The target was a copper-binding protein from Eubacteriales that folds as a four-helix bundle. Its site lay along the outer faces of neighbouring helices, where a nanobody met a surface rich in lysine and glutamate.

Target sequence: MGIVTSVTDKYQSCIDACTKCAQACYECFDACLKETNVNERTNCIKILVECAMMCQASASVMSMDGQYATDHCKMCATICEKCAYECNIFEDAHCKKCADICTMCAKECKTMANM

Starting nanobody: QVQLVESGGGLVQAGGSLRLSCAASGRKRAPIHMGWYRQAPGKQRELVAAISWSGDPNYGDFVKGRFTISRGNAKNTVYLQMNSLSVEDTAVYYCAAVYDFIGLVEDIKERDFDYWGQGTQVTVSS

Backbone model:
Amino acid sequence: MGIVTSVTDKYQSCIDACTKCAQACYECFDACLKETNVNERTNCIKILVECAMMCQASASVMSMDGQYATDHCKMCATICEKCAYECNIFEDAHCKKCADICTMCAKECKTMANM
Amino acid sequence: QVQLVESGGGLVQAGGSLRLSCAASGRKRAPIHMGWYRQAPGKQRELVAAISWSGDPNYGDFVKGRFTISRGNAKNTVYLQMNSLSVEDTAVYYCAAVYDFIGLVEDIKERDFDYWGQGTQVTVSS
Repeated sequence: MGIVTSVTDKYQSCIDACTKCAQACYECFDACLKETNVNERTNCIKILVECAMMCQASASVMSMDGQYATDHCKMCATICEKCAYECNIFEDAHCKKCADICTMCAKECKTMANM
Repeated sequence: QVQLVESGGGLVQAGGSLRLSCAASGRKRAPIHMGWYRQAPGKQRELVAAISWSGDPNYGDFVKGRFTISRGNAKNTVYLQMNSLSVEDTAVYYCAAVYDFIGLVEDIKERDFDYWGQGTQVTVSS
């Protein structure tokens, strides 16, 4: 929940999506490390961490009405799209849920990047 | 051995509609991005529409709202709904797919697509 009206009016939906996506990506990262086929998940595990970090950075830049917020969102959309794709390889619940969350975050970030 | 199979082409009168379909097979996972290109005789192949994994479309400038690209639920099938067709839309329409691409659908170029269908003819008569 935002506390500055000018920021919340402009960014809040995307900030919320990025915050939710970052949490999901870290949860999925940890869950993937505990799977018996962890050696098959290297690409997914790497992109999950990249996605989580990018989402946190994007939420932060938007929260401060940063000069480069739309550029951050474009990169975030790119990474979230790839993350969703890589997670969808695996059938477990944590990967499927994370892929859905990353897909929604990518859409939110793309909308923001085009503003 | 990825295969892209187009269907739905044919002859239609100006002002009419056609729906093209393309199915990708040969891998367990669906392509990350799929699209349609077209080539009229004597012209360069040009983007009609592309669609991302998440369902975001990107259209060629000439489409002007007349065509709609969509993906099936399993994501290995792409559709192109073409409305308000004119003689200028007469061309061979090619399905394209890529499994390994980093970037948004609006950043993809023709050369980034690794797999192509054999094409389906669309002919619009006046």

All structures and binding effects described here were predicted by computation, and none was measured. Residues are numbered sequentially along each chain, rather than by an antibody scheme, and every swap was made in the binder.

In the starting model, all three binding loops took part. CDR1 gathered around target Y85, CDR2 hydrogen-bonded to target E81, and CDR3 set acidic side chains against target K74, K82 and K110. This design served as the first lead.

## Mutant 1: L104F

Binder L104, in CDR3, rested against target K74, A77 and T78. Replacing it with phenylalanine was expected to reduce affinity. The mutant could not be placed reliably on the target, so its contacts gave no explanation, although a rigid ring may have fitted this surface less well than leucine.

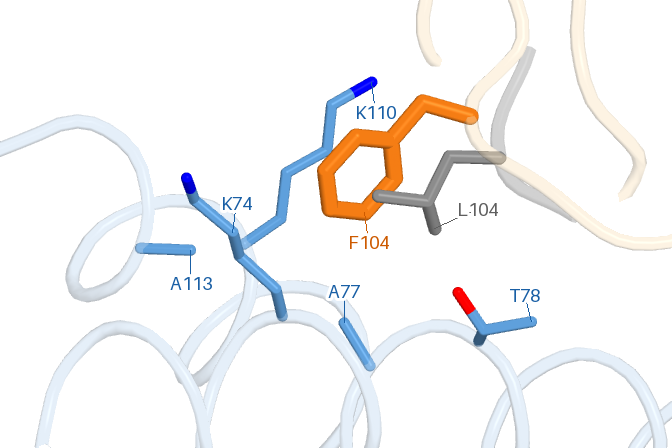
The L104F swap, with the old side chain in gray, the new one in orange, and target K74, A77, T78, K110 and A113 in blue. The close-ups each come from a single predicted structure, whose polar contacts are dashed; the description keeps to bonds found in a majority of the models.

## Mutant 2: I102L

Binder I102, also in CDR3, only grazed target T78. With leucine in its place, the design came out level in the prediction, and the current lead was retained. L102 lay against target T78 and K82, but rearranging a side chain of the same size apparently offered little net benefit.

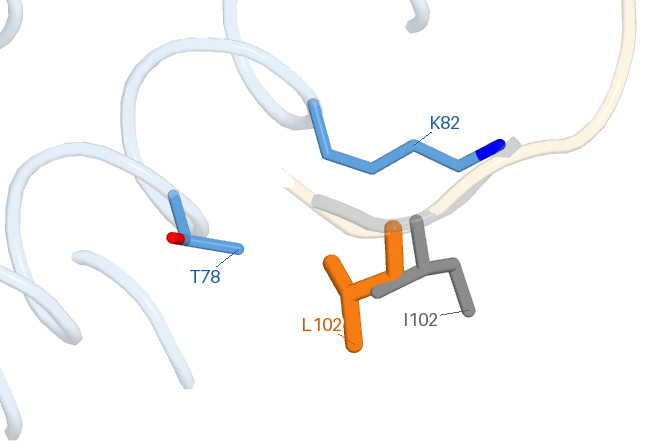
The I102L swap beside target T78 and K82.

## Mutant 3: S52K+D56Y+L104Q

Binder S52 hydrogen-bonded to target E81, binder D56 formed a salt bridge with target K110, and binder L104 covered target K74, A77 and T78. Changing all three put the mutant far behind in the prediction. No dependable binding geometry emerged. Losing two polar partnerships while making a hydrophobic contact polar could explain this, but the swaps could not be judged separately.

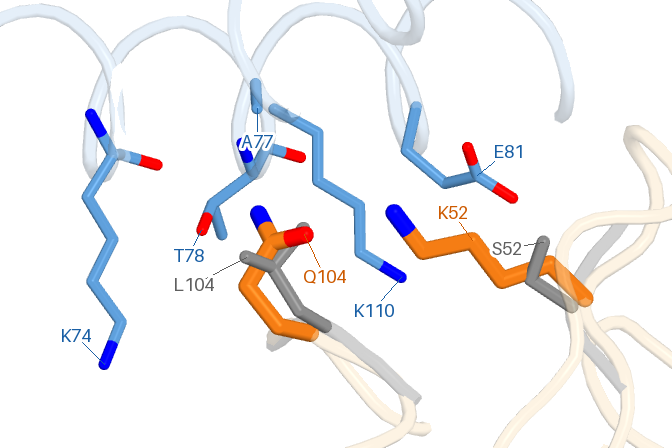
L104Q and S52K laid onto the earlier design's pose, with target K74, A77, T78, E81 and K110.

## Mutant 4: P57Q+L104Y+E106D

Here binder L104 left its patch around target A77 and T78, along with changes to binder P57, which had no lasting contact, and binder E106, which paired with target K110. Predicted affinity was essentially unchanged, and the swaps were not kept. Q57 remained unengaged, D106 preserved the salt bridge, and Y104 leaned on target A77, E81 and K110. Tyrosine's hydroxyl may have suited these charged neighbours, though the accompanying swaps could have masked a cost.

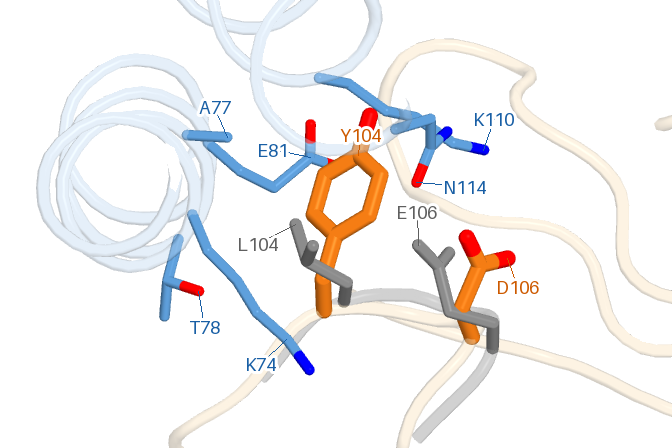
L104Y and E106D among target K74, A77, T78, E81, K110 and N114.

## Mutant 5: R29Y+I102S+L104F

Binder R29, in CDR1, hydrogen-bonded to target Y85, lay across Y85 and I89, and formed a salt bridge with target E86. It was swapped together with binder I102 and L104, both near target T78. The combination came out behind in the prediction, and its placement was uncertain. L104F had already been unfavourable alone, and removing the arginine's charge may have contributed.

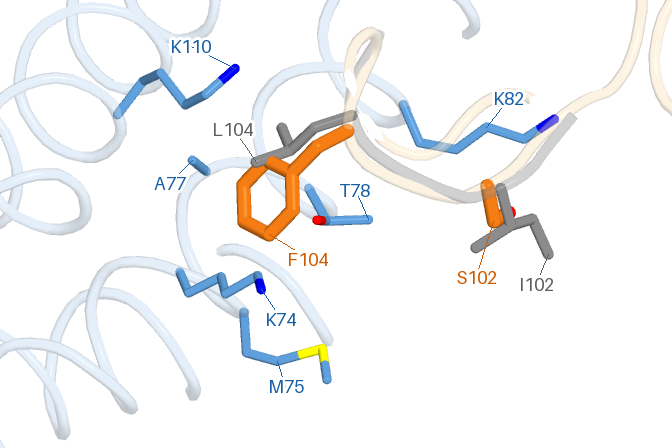
L104F and I102S with target K74, M75, A77, T78, K82 and K110.

## Mutant 6: L104K

Lysine replaced binder L104 where it touched target K74, A77 and T78. This swap was expected to reduce affinity greatly. No trustworthy complex was obtained, but a positive charge would plausibly be unwelcome in a packed position beside target K74.

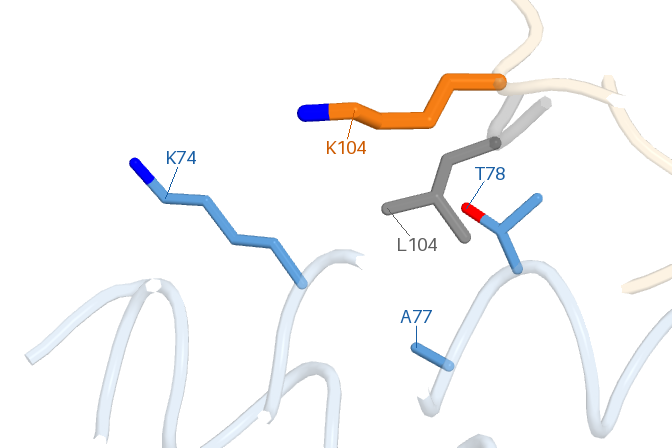
The L104K swap beside target K74, A77 and T78.

## Mutant 7: I102F

Binder I102, with its glancing contact to target T78, was changed to phenylalanine. The mutant came out ahead in the prediction and became the current lead. F102 nestled against target M75, T78 and I79. The larger ring probably reached a hydrophobic patch that neither isoleucine nor leucine had covered, shielding it from water.

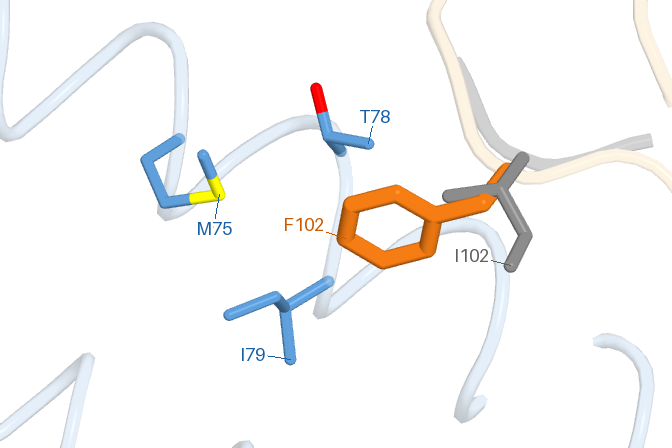
The I102F swap beside target M75, T78 and I79.

## Mutant 8: L104F

With F102 in place, binder L104 still contacted target K74, A77 and T78, and phenylalanine was substituted again. The design fell behind the current lead in the prediction. F104 touched target K74, A77, K110 and A113 but no longer T78. The ring seemed to have shifted away from leucine's seat, and its new neighbours apparently did not compensate.

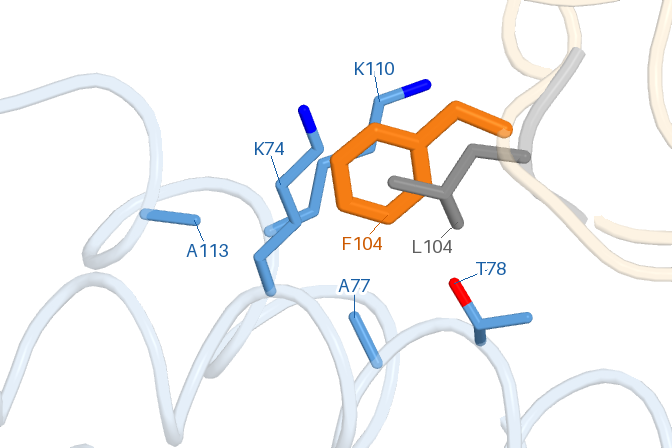
The L104F swap with target K74, A77, T78, K110 and A113.

## Mutant 9: S54N

Binder S54, in CDR2, hydrogen-bonded to target E81 through both backbone and side chain. Asparagine left expected affinity about the same and was not adopted. N54 only brushed target E81 and T103, and binder D56 stopped packing against target K110. The contacts did not explain why these losses cost so little.

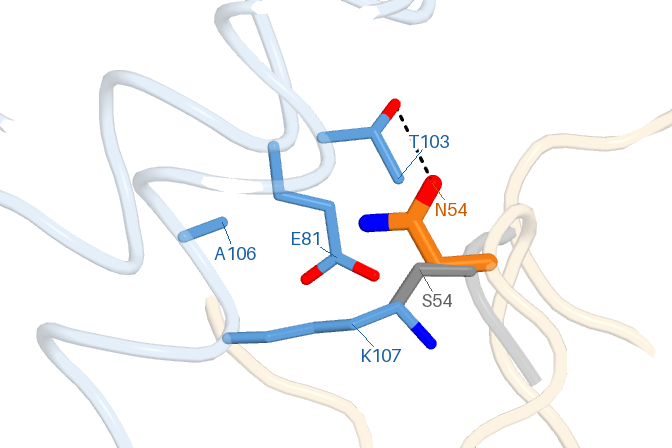
The S54N swap near target E81, T103, A106 and K107.

## Mutant 10: R29Y+F102I+D114A

Binder R29 engaged target Y85, E86 and I89, binder F102 covered target M75, T78 and I79, and binder D114 had no persistent partner. Swapping the three was expected to reduce affinity. Y29 kept only the contact with target I89, I102 again skimmed target T78, and A114 stayed unengaged. Binder Y99 also lost its backbone hydrogen bond to target Y85. Undoing I102F probably explained part of the decline, so the arginine's own share remained uncertain.

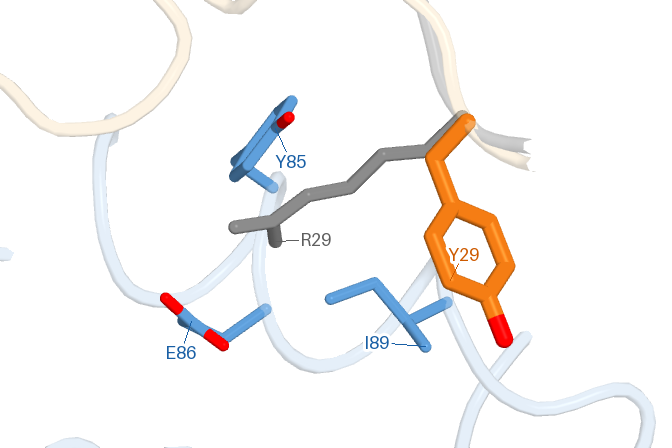
The R29Y swap beside target Y85, E86 and I89.

## Mutant 11: I32L+S54K+D107Y

These swaps touched all three loops. Binder I32 lay against target Y85, binder S54 bonded to target E81, and binder D107 paired with target K74. In the prediction, the mutant finished far behind, without a reliable binding mode. Adding a lysine and removing an aspartate may have made the binder less compatible with the site's many lysines.

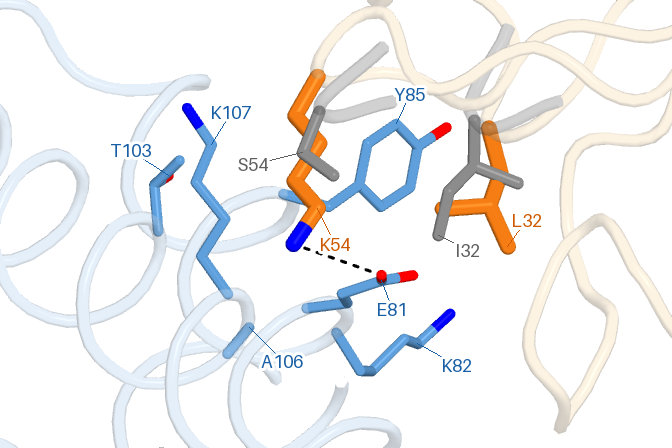
S54K and I32L with target E81, K82, Y85, T103, A106 and K107.

## Mutant 12: I32Q

Glutamine replaced binder I32, the CDR1 residue resting on target Y85. The swap was expected to enhance affinity, and it joined I102F in the current lead. Q32 kept the packing and added a backbone hydrogen bond to target Y85. Elsewhere, binder L104 gained contact with target E81, while binder S54 lost its backbone bond to E81 and binder D56 its packing on target K110. A longer side chain without branching near the backbone may have let the loop settle more favourably.

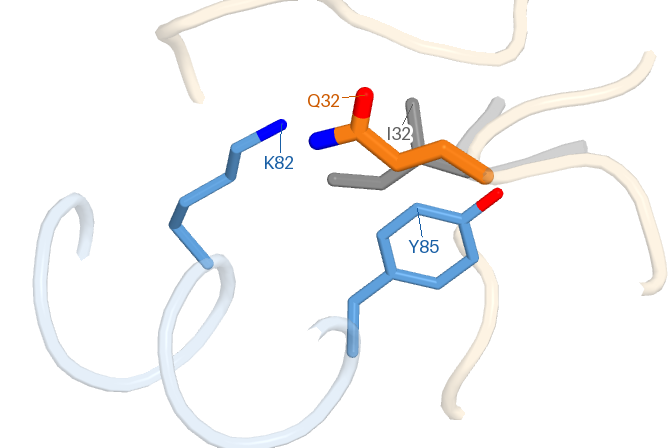
The I32Q swap beside target K82 and Y85.

## Mutant 13: S52H+S54K+D100Y

In the current lead, binder S52 lightly touched target E81, binder S54 hydrogen-bonded to it, and binder D100 formed a salt bridge with target K82. Replacing all three was expected to reduce affinity sharply. The complex could not be modelled with confidence. Crowding around target E81 and a more positive binder were both possible causes.

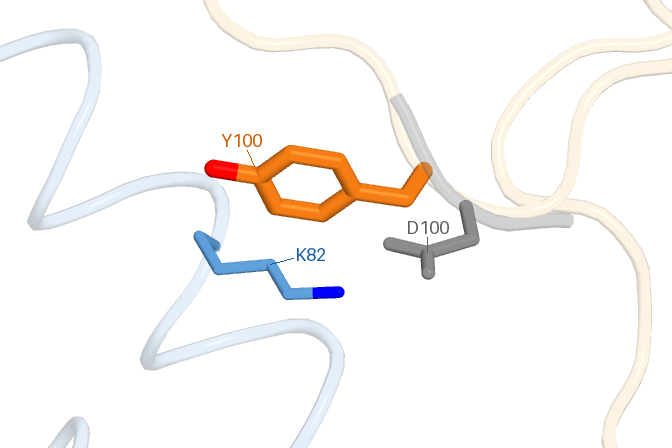
The D100Y swap beside target K82.

## Mutant 14: A30P+Q32Y+S54N

Binder A30 and Q32 each made a backbone hydrogen bond to target Y85, with Q32 also packing against it, while binder S54 bonded to target E81. The triple mutant came out ahead in the prediction, and all its swaps passed into the current lead.

P30 kept its backbone bond. Y32 spread across target E81, K82 and Y85 and hydrogen-bonded to the backbone of K82. Binder N54 and W53 each gained packing and a backbone bond at target E81, and binder S52 regained its hydrogen bond there. Binder D100 lost its salt bridge, and binder L104 its contact with target E81. Tyrosine's broad ring and hydroxyl offered a plausible explanation, and proline may have stiffened CDR1. However, no swap was isolated in this background, and S54N had earlier been neutral alone.

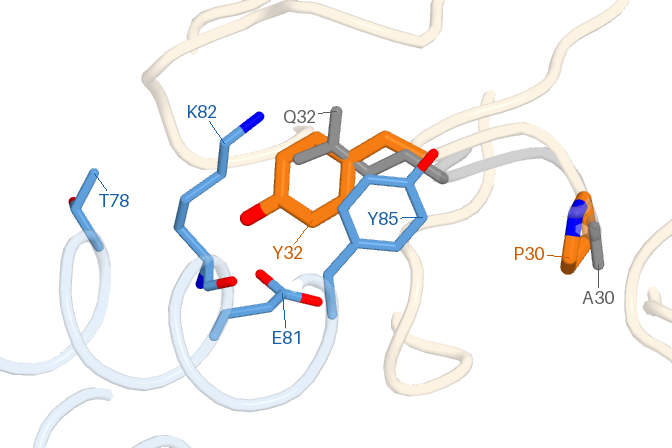
Q32Y and A30P with target T78, E81, K82 and Y85.

## Mutant 15: L104A

Binder L104, still seated on target K74, A77 and T78, was trimmed to alanine. The prediction placed this mutant far behind the current lead. A104 scarcely reached target T78. Binder W53 lost its packing on target E81, binder F101 its backbone bond to target K82, and binder F102 its contact with target M75. Leucine's bulk therefore seemed to support the surrounding interface as well as its own patch.

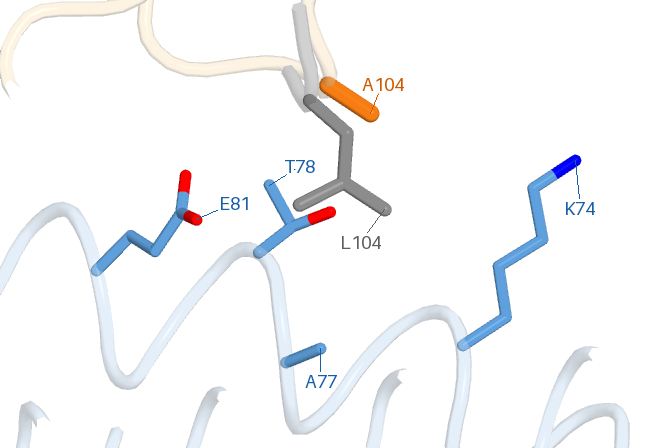
The L104A swap with target K74, A77, T78 and E81.

## Mutant 16: N54H+L104I+D107E

Binder N54 contacted target E81, binder L104 occupied its usual patch, and binder D107 paired with target K74. Together, the swaps were expected to cause a large reduction in affinity. H54 bonded to target E81 and packed against E81, T103 and K107, and E107 kept the salt bridge, but I104 only grazed target K74 and T78. At target K82, binder D100 regained its salt bridge while binder F101 lost its backbone bond. Poor packing by isoleucine, which branches closer to the backbone than leucine, was a likely but unproven cause.

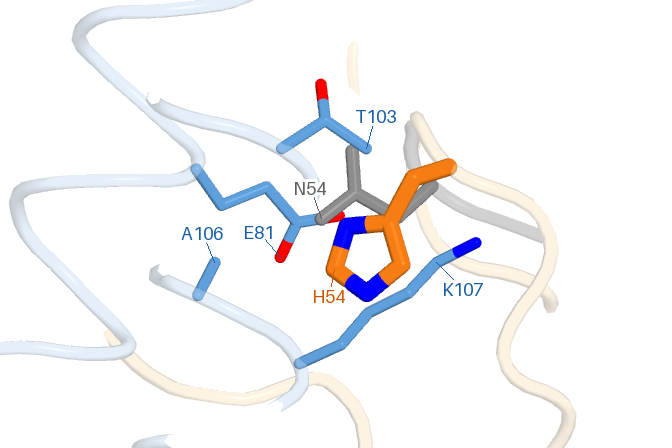
The N54H swap near target E81, T103, A106 and K107.

## Mutant 17: H33R

Binder H33, in CDR1, made only faint contact with target E81. With arginine there, the design came out far behind in the prediction. R33 found no stable partner. Although binder W53 gained contact with target A84, binder R29 lost a hydrogen bond to target Y85, and binder Y32 lost its packing on target E81 and its bond to the target K82 backbone. The histidine may have helped position its neighbours in a way the longer, charged arginine could not.

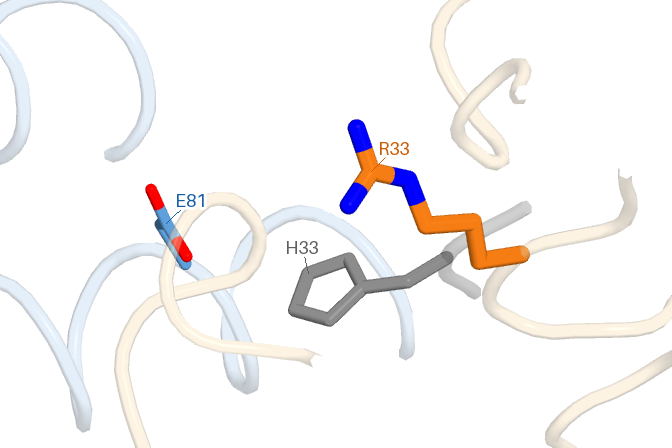
The H33R swap near target E81.

## The final design and what the target favoured

The best design was mutant 14, which carried A30P+I32Y+S54N+I102F relative to the starting nanobody. It came out far ahead of the start in the prediction, with a confidently modelled interface.

Final sequence: QVQLVESGGGLVQAGGSLRLSCAASGRKRPPYHMGWYRQAPGKQRELVAAISWNGDPNYGDFVKGRFTISRGNAKNTVYLQMNSLSVEDTAVYYCAAVYDFFGLVEDIKERDFDYWGQGTQVTVSS

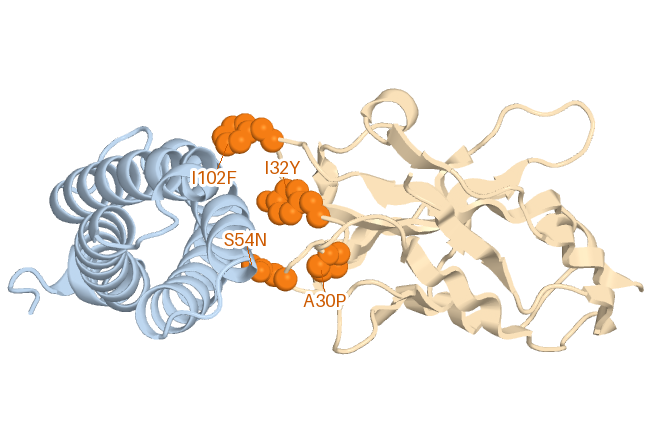
The whole final complex, with the target in pale blue, the binder in pale orange, and the side chains that differ from the start as orange spheres.

The predictions favoured closely fitted hydrophobic side chains in CDR3: phenylalanine at binder position 102 for target M75, T78 and I79, and leucine at 104 for target K74, A77 and T78. In CDR1, they preferred glutamine to isoleucine at 32, and then tyrosine when accompanied by P30 and N54. Binder R29 tied this loop to target Y85, E86 and I89, while binder S52, W53 and N54 supplied hydrogen bonds around target E81. Acidic binder residues at 56, 106 and 107 paired with target K110 and K74, whereas the salt bridge from binder D100 appeared dispensable.

The predictions argued against alanine, lysine or phenylalanine at binder position 104, where only tyrosine, within a combined mutant, matched leucine. They also disfavoured arginine at 33, even though the original histidine hardly touched the target. Combinations that put lysine at binder position 52 or 54 while removing an acidic residue consistently fell far behind, suggesting that this lysine-rich site was best met by a binder that kept its negative charges.